A nanobody against a bacterial DUF5666 domain

The nanobody covered a patch of this bacterial DUF5666 domain-containing protein where a short loop ran into a strand, beside other strands rich in acidic side chains. All structures and outcomes here were computational predictions, and none was tested by experiment.

Target sequence: MKKLLLQAAAAAMFVSAAGAAWADDIEGVIERVDVSERTLMVQGITFHTIASTDYDDGLKRFEDLREGQRVEVDFTYRDGRHFATEIELDD

Starting nanobody: QVQLVESGGGLVQPGGRLRLSCAASGFTFSSYSMQWYRQSPGTERELVAAISSDGGMTDYGDSVKGRFTISRDNAKTTVYLEMNSLKPEDTATYYCSARVNKEDYWGRGTQVTVSS

A model of the two together, with the target as the first chain:
Amino acid sequence: MKKLLLQAAAAAMFVSAAGAAWADDIEGVIERVDVSERTLMVQGITFHTIASTDYDDGLKRFEDLREGQRVEVDFTYRDGRHFATEIELDD
Amino acid sequence: QVQLVESGGGLVQPGGRLRLSCAASGFTFSSYSMQWYRQSPGTERELVAAISSDGGMTDYGDSVKGRFTISRDNAKTTVYLEMNSLKPEDTATYYCSARVNKEDYWGRGTQVTVSS
Repeated sequence: MKKLLLQAAAAAMFVSAAGAAWADDIEGVIERVDVSERTLMVQGITFHTIASTDYDDGLKRFEDLREGQRVEVDFTYRDGRHFATEIELDD
Repeated sequence: QVQLVESGGGLVQPGGRLRLSCAASGFTFSSYSMQWYRQSPGTERELVAAISSDGGMTDYGDSVKGRFTISRDNAKTTVYLEMNSLKPEDTATYYCSARVNKEDYWGRGTQVTVSS
């Protein structure tokens, strides 16, 4: 598990002051998609997709996600969960 | 050139209602989720509501669930916040927000004041 504790983005102006919640990104192959929970697993981490999750670079919506796709997932970590802020194909 | 302009704030009595609008320009509106945040003096900005790019998924902060409704009109490039059953604790500056090309953009905000 790589450290994901450093925050530097402009969005961190709300987050970094508190120190507990943070944002980062990860790249990898989608290992699993859970349609009912609307989650994806990358590098063994389950990412929750939410209304503010955006899709880019060949993706338009959650339903485009498939096991075996290589993606970059930008996320925030809070309340013990990883929430995807953006998901894009990573060629 | 991303521009977000909020409107519809004002002074209202407890139990009242308001509808906020956010006119968006400078990006492909229908490709991005939109959010409303609010901030009172001395507090951190908090998420009020979020809506997916096609409008099919919404999220709400716990304190506003059941009272506020987010919606969007992609043809008018506008996002809305319908606020019902307003309480004094809803008093805040309300900001429209979007993340475009990995950068967060904010409007200048519209003031909502709930007071008897």

Residues were numbered sequentially along each chain, not by an antibody scheme. Every substitution was in the nanobody and was judged against the best design so far, initially the starting one.

Ser33Gln + Gln35Tyr changed two CDR1 residues that lay against target Ser52. Ser33 also hydrogen-bonded to that residue's backbone and to target Asp54. The variant was a large predicted loss and could not be placed reliably. Larger side chains probably crowded this spot, though neither could be blamed alone.

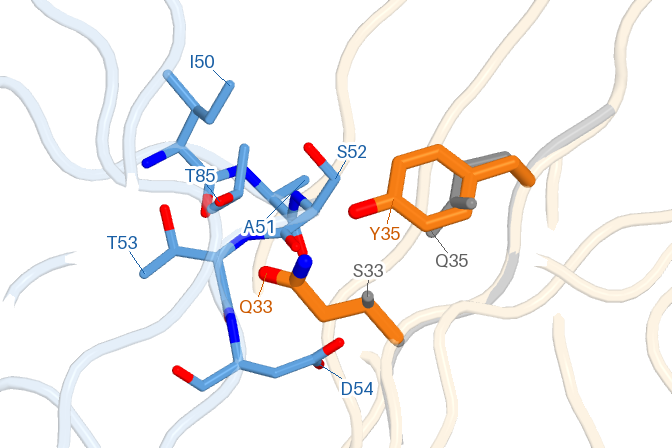
Ser33Gln + Gln35Tyr overlaid on the earlier pose near target Ser52 and Asp54, with old side chains gray, new ones orange and target residues blue. Dashes in these pictures mark polar contacts in a single prediction; only those that persist from model to model count as bonds in the text.

Met57Val shortened a CDR2 side chain that rested on target Arg38, Ile50 and Ala51. It came out behind in the prediction, with an uncertain binding position. Short, branched valine probably could not span the surface that flexible methionine covered.

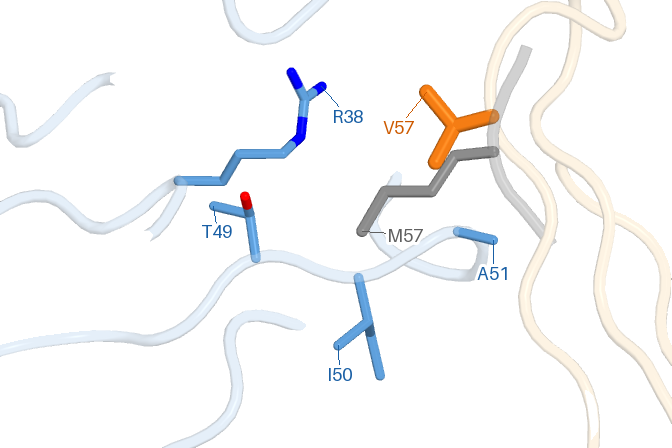
Met57Val beside target Arg38, Ile50 and Ala51.

Tyr32Arg + Glu103Arg replaced a CDR1 tyrosine that grazed target Asp54 and a CDR3 glutamate with no stable target contact. The calculation strongly favored the pair, and it became the best design so far. Arg32 lay against target Asp54, hydrogen-bonded to the backbone of Tyr55 and formed salt bridges with Asp56 and Glu86. Arg103 made no lasting contact, and nanobody Arg99 lost a hydrogen bond to target Thr85. A long, positive side chain seemed to suit this acidic patch, although the added overall charge might also have helped.

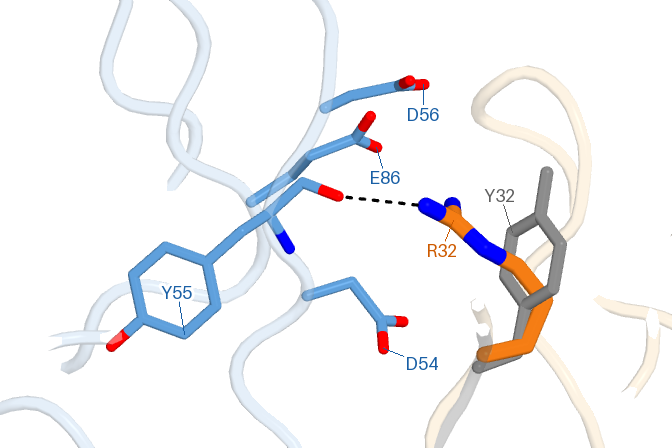
Tyr32Arg with target Asp54, Tyr55, Asp56 and Glu86.

Ser33Trp put the largest side chain in place of the serine bonded to target Ser52 and Asp54. It was far inferior by the score, and no dependable pose emerged. The indole ring likely had no room so close to the target backbone.

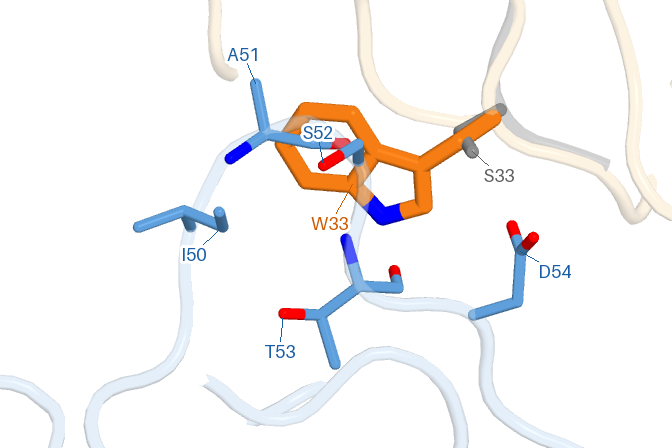
Ser33Trp overlaid on the earlier pose by target Ser52 and Asp54.

Ser31Tyr + Ala50His altered two marginal contacts, Ser31 in CDR1 with target Asp54 and Ala50 in CDR2 with target Ala51 and Ser52. The result was a large predicted loss. The nanobody docked differently, with His50 lying against and hydrogen-bonding to target Trp22, and Tyr31 making no stable contact. The added bulk may have prevented the original fit.

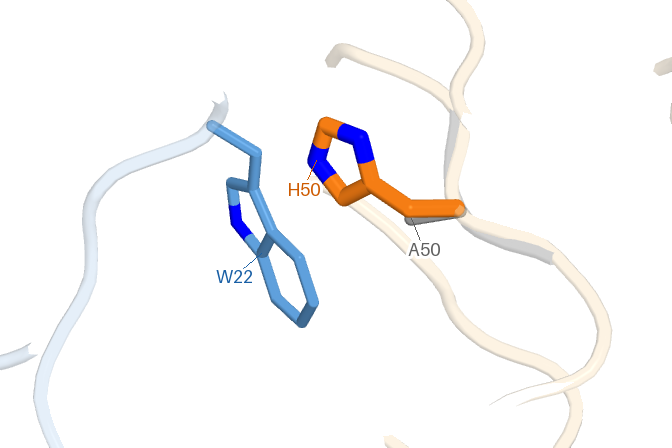
Ala50His near target Trp22, with the old binder overlaid on the new pose.

Arg32Tyr restored tyrosine in place of the arginine that engaged target Asp54, Tyr55, Asp56 and Glu86, while keeping Arg103. The calculation disfavored it. Tyr32 only brushed target Asp54, and a salt bridge from nanobody Asp54 to target Arg61 disappeared. This isolated a benefit of Arg32, probably from its charge pairing and backbone hydrogen bond.

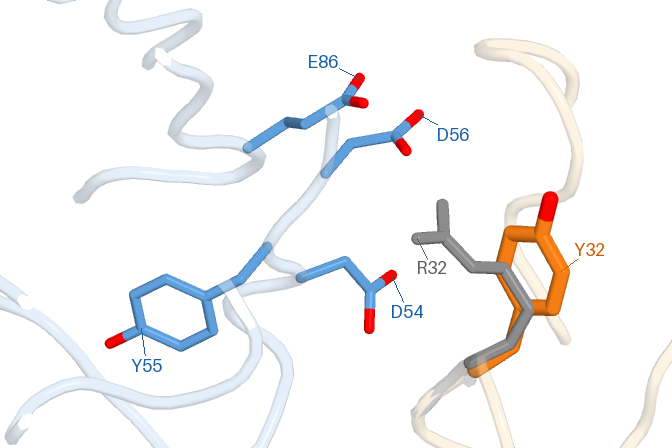
Arg32Tyr facing target Asp54, Tyr55, Asp56 and Glu86.

Arg32Lys + Asp59Asn exchanged that arginine for another positive residue and neutralized a CDR2 aspartate that touched target Ala51 and hydrogen-bonded to its backbone. The pair came out far behind in the prediction, without a trustworthy pose. Lysine offers fewer hydrogen-bond donors than arginine, and asparagine is a weaker acceptor than aspartate, so either could have been responsible.

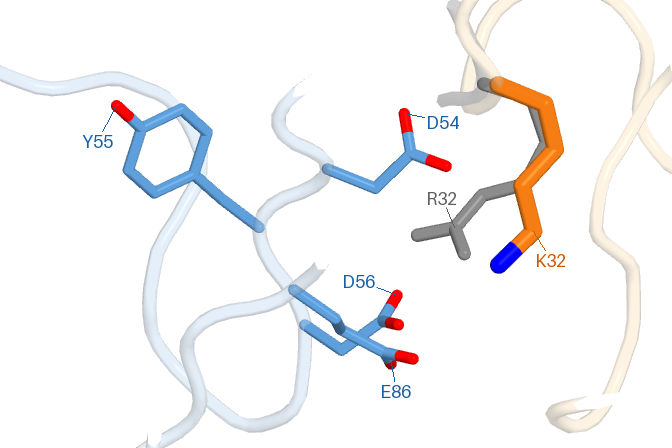
Arg32Lys near target Asp54, Asp56 and Glu86.

Arg32Phe set a nonpolar ring where arginine had paired with target Asp56 and Glu86. A large predicted loss followed, and the complex was poorly defined. Phenylalanine could supply neither charge nor side-chain hydrogen bonds, which likely left the acidic patch without a partner.

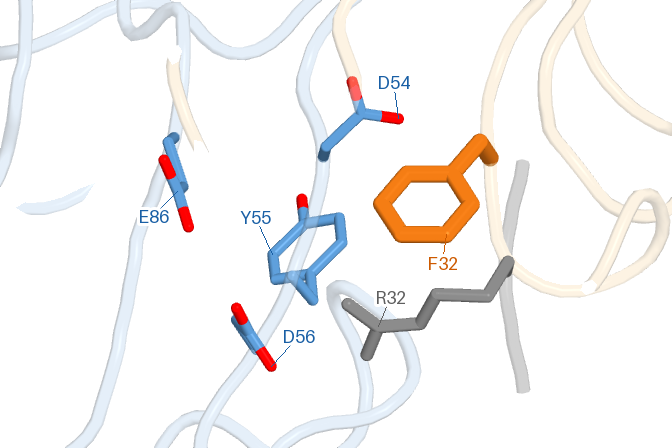
Arg32Phe opposite target Asp54, Asp56 and Glu86.

Ile51Phe enlarged a CDR2 residue that had only slight contact with target Ala51. By the score it was far inferior, and the model found no reliable placement. That slight contact explained little, but this position usually points into the nanobody, where a ring might have distorted CDR2.

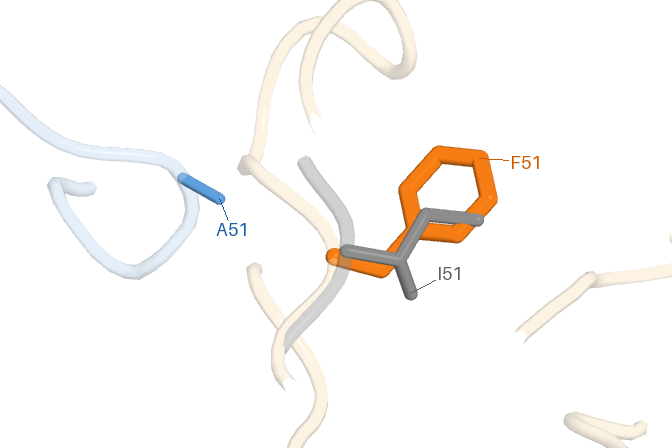
Ile51Phe overlaid on the earlier pose near target Ala51.

Ser33Arg introduced a positive charge at the serine that hydrogen-bonded to target Ser52 and Asp54. It was strongly disfavored by the calculation and gave no convincing pose. Even beside an acidic residue, small size appeared to matter more here than complementary charge.

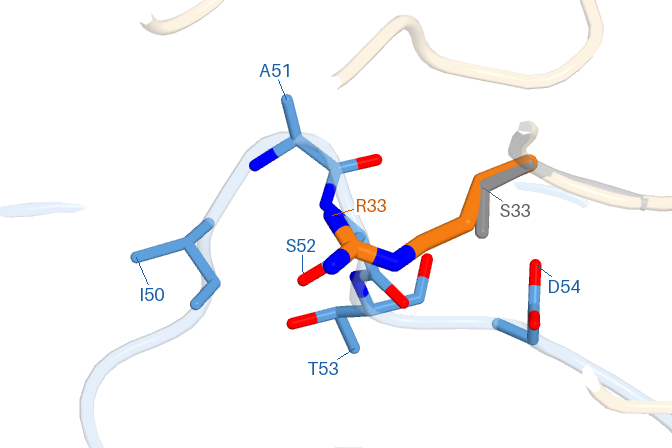
Ser33Arg overlaid on the earlier pose beside target Ser52 and Asp54.

Ser33Asn + Asp59Thr changed two hydrogen-bonding residues, the first bound to target Ser52 and Asp54 and the second to the backbone of target Ala51. This variant came out behind in the prediction. The nanobody shifted to another pose, with both new residues against target Trp22. The original arrangement probably depended on one or both of the replaced side chains.

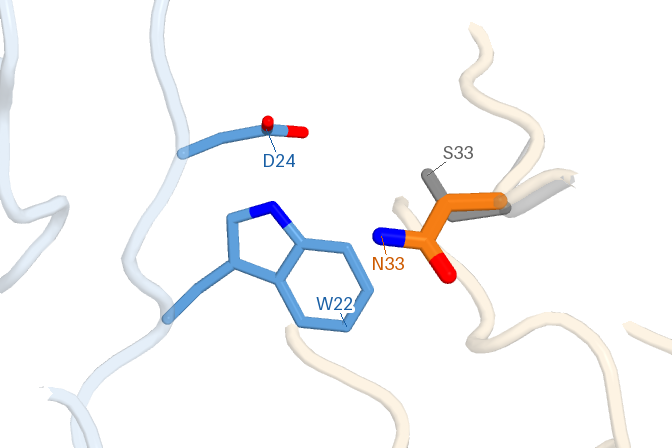
Ser33Asn near target Trp22 and Asp24, with the old binder overlaid on the new pose.

Ile51Ser + Arg99Phe replaced the isoleucine that grazed target Ala51 and a CDR3 arginine in light contact with target Asp54, Thr85 and Glu86. The calculation strongly disfavored the combination. Ser51 still grazed target Ala51, Phe99 only brushed target Asp54, and nanobody Lys102 lost its salt bridges to target Glu72 and Glu88. Removing a positive charge may have unsettled CDR3 on the acidic surface, but the two effects were not separated.

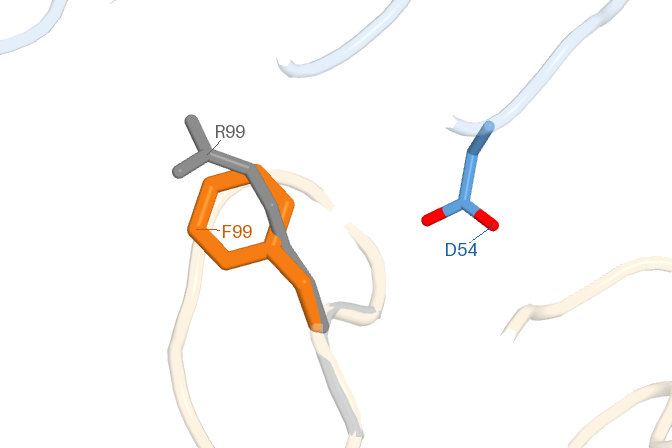
Arg99Phe by target Asp54, with the old binder overlaid on the new pose.

Ser52Arg lengthened a CDR2 serine that lightly touched target Ala51. It was a large predicted loss, with no well-defined complex. Arginine may have been too bulky beside the target loop, or been repelled by nearby target Arg38.

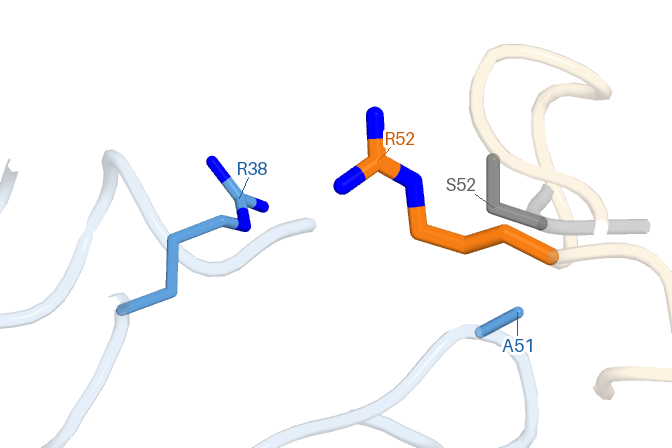
Ser52Arg near target Arg38 and Ala51.

Arg32Ile + Met57Glu removed both the arginine paired with target Asp56 and Glu86 and the methionine resting on target Arg38, Ile50 and Ala51. The variant was far inferior by the score and lacked a credible pose. Both substitutions plausibly hurt, since isoleucine could not form salt bridges and glutamate brought charge to a partly nonpolar surface.

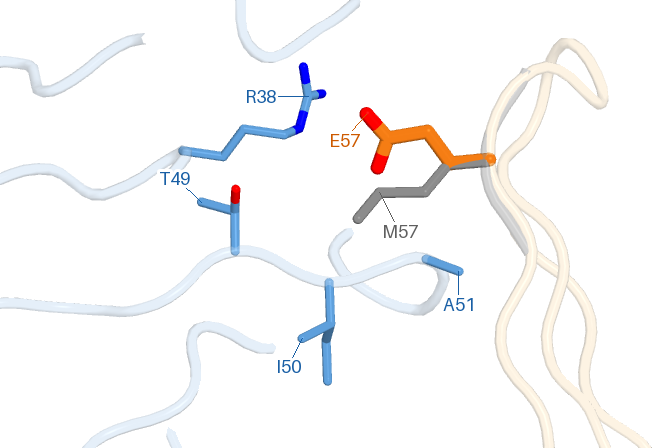
Met57Glu overlaid on the earlier pose by target Arg38, Ile50 and Ala51.

Ser52Arg + Thr58Trp enlarged two CDR2 residues that each skimmed target Ala51. The pair came out far behind in the prediction, and its placement was unreliable. Ser52Arg had already done similarly alone, so this said little about tryptophan beyond its failure to compensate.

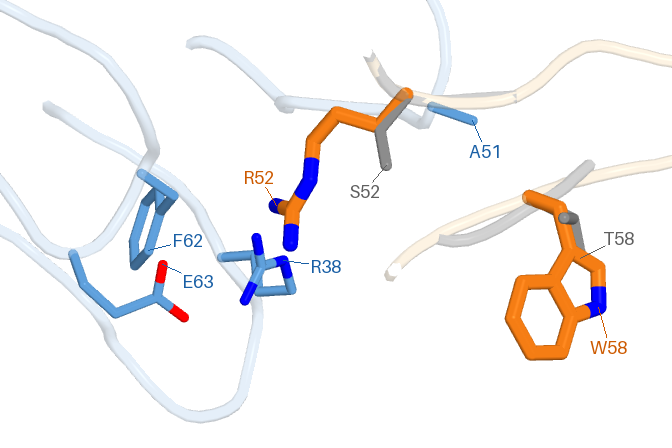
Ser52Arg + Thr58Trp overlaid on the earlier pose near target Arg38, Ala51, Phe62 and Glu63.

Ile51Asn put a polar residue of similar size in place of the isoleucine that grazed target Ala51. It gave a predicted gain and was carried forward in the best design so far. Asn51 still made only slight contact with target Ala51, and the salt bridge from nanobody Asp54 to target Arg61 was lost. The contacts did not explain the gain, which may have come from a subtle change in the shape of CDR2.

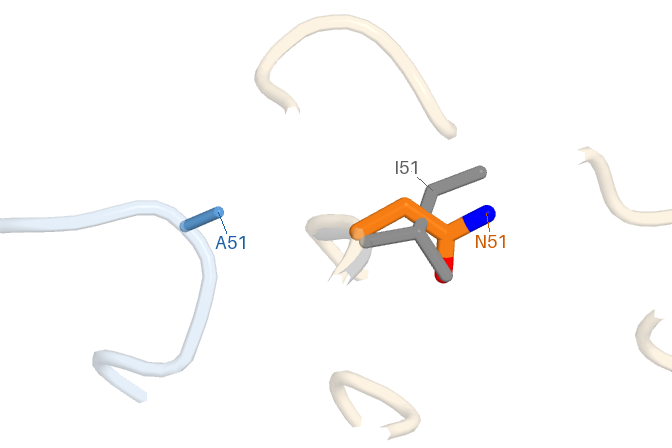
Ile51Asn next to target Ala51.

Ala50Leu added bulk to the alanine in light contact with target Ala51 and Ser52. The calculation strongly disfavored it and settled on no clear pose. As with the variant containing histidine here, a larger side chain probably kept the target loop from approaching closely.

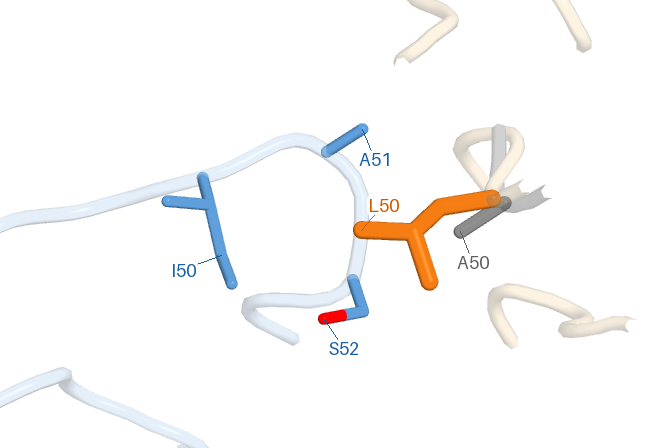
Ala50Leu beside target Ile50, Ala51 and Ser52.

Arg32Asn + Ser52Trp replaced the arginine that engaged target Asp54, Tyr55 and Asp56, and the serine whose backbone now hydrogen-bonded to that of target Ala51. The outcome was a large predicted loss, with the binding position unresolved. Asparagine lacked arginine's reach and charge, and tryptophan may have forced the backbones apart, but their shares were unknown.

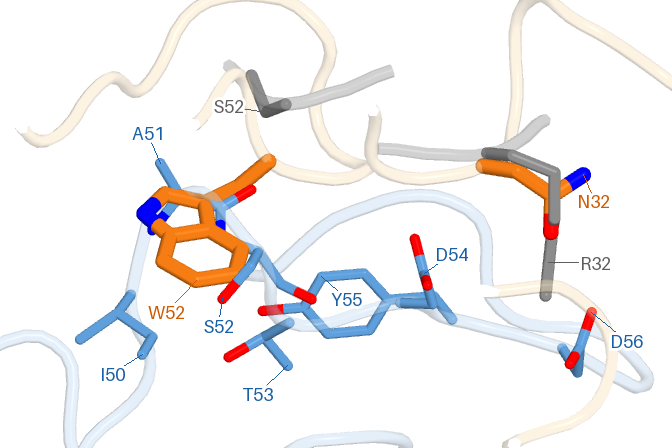
Arg32Asn + Ser52Trp overlaid on the earlier pose along target Ile50 to Asp56.

The best design overall carried Tyr32Arg + Ile51Asn + Glu103Arg. It was far superior to the start by the score, and its interface was predicted with confidence.

Final nanobody: QVQLVESGGGLVQPGGRLRLSCAASGFTFSSRSMQWYRQSPGTERELVAANSSDGGMTDYGDSVKGRFTISRDNAKTTVYLEMNSLKPEDTATYYCSARVNKRDYWGRGTQVTVSS

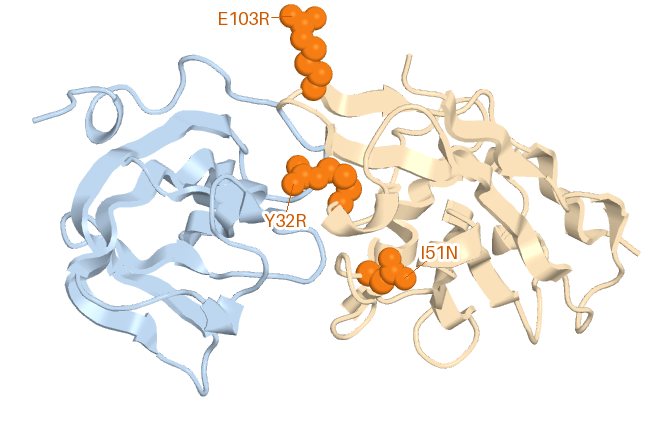
The whole final complex, with the target pale blue, the nanobody pale orange and side chains that differ from the start as orange spheres.

The predictions favored positive side chains facing the target's acidic strands. Nanobody Arg32 paired with target Asp56 and bonded to the Tyr55 backbone, and every variant replacing it fell behind. In the final model, nanobody Arg99 also reached target Asp54 and Thr85, while Lys102 paired with target Glu72, Asp74 and Glu88.

Against the target loop from Ile50 to Ser52, the predictions favored small residues at nanobody positions 33, 50 and 52, with Ser33 supplying hydrogen bonds, and the long, nonpolar Met57 alongside. Asparagine was preferred at position 51 for unclear reasons. Nanobody Gln35 and Asp59 also held this loop, and framework Glu44 contacted target Ser16, but none was varied alone. The changes to avoid, by these predictions, were added bulk against the loop, a shorter side chain at position 57 and the loss of arginine at position 32.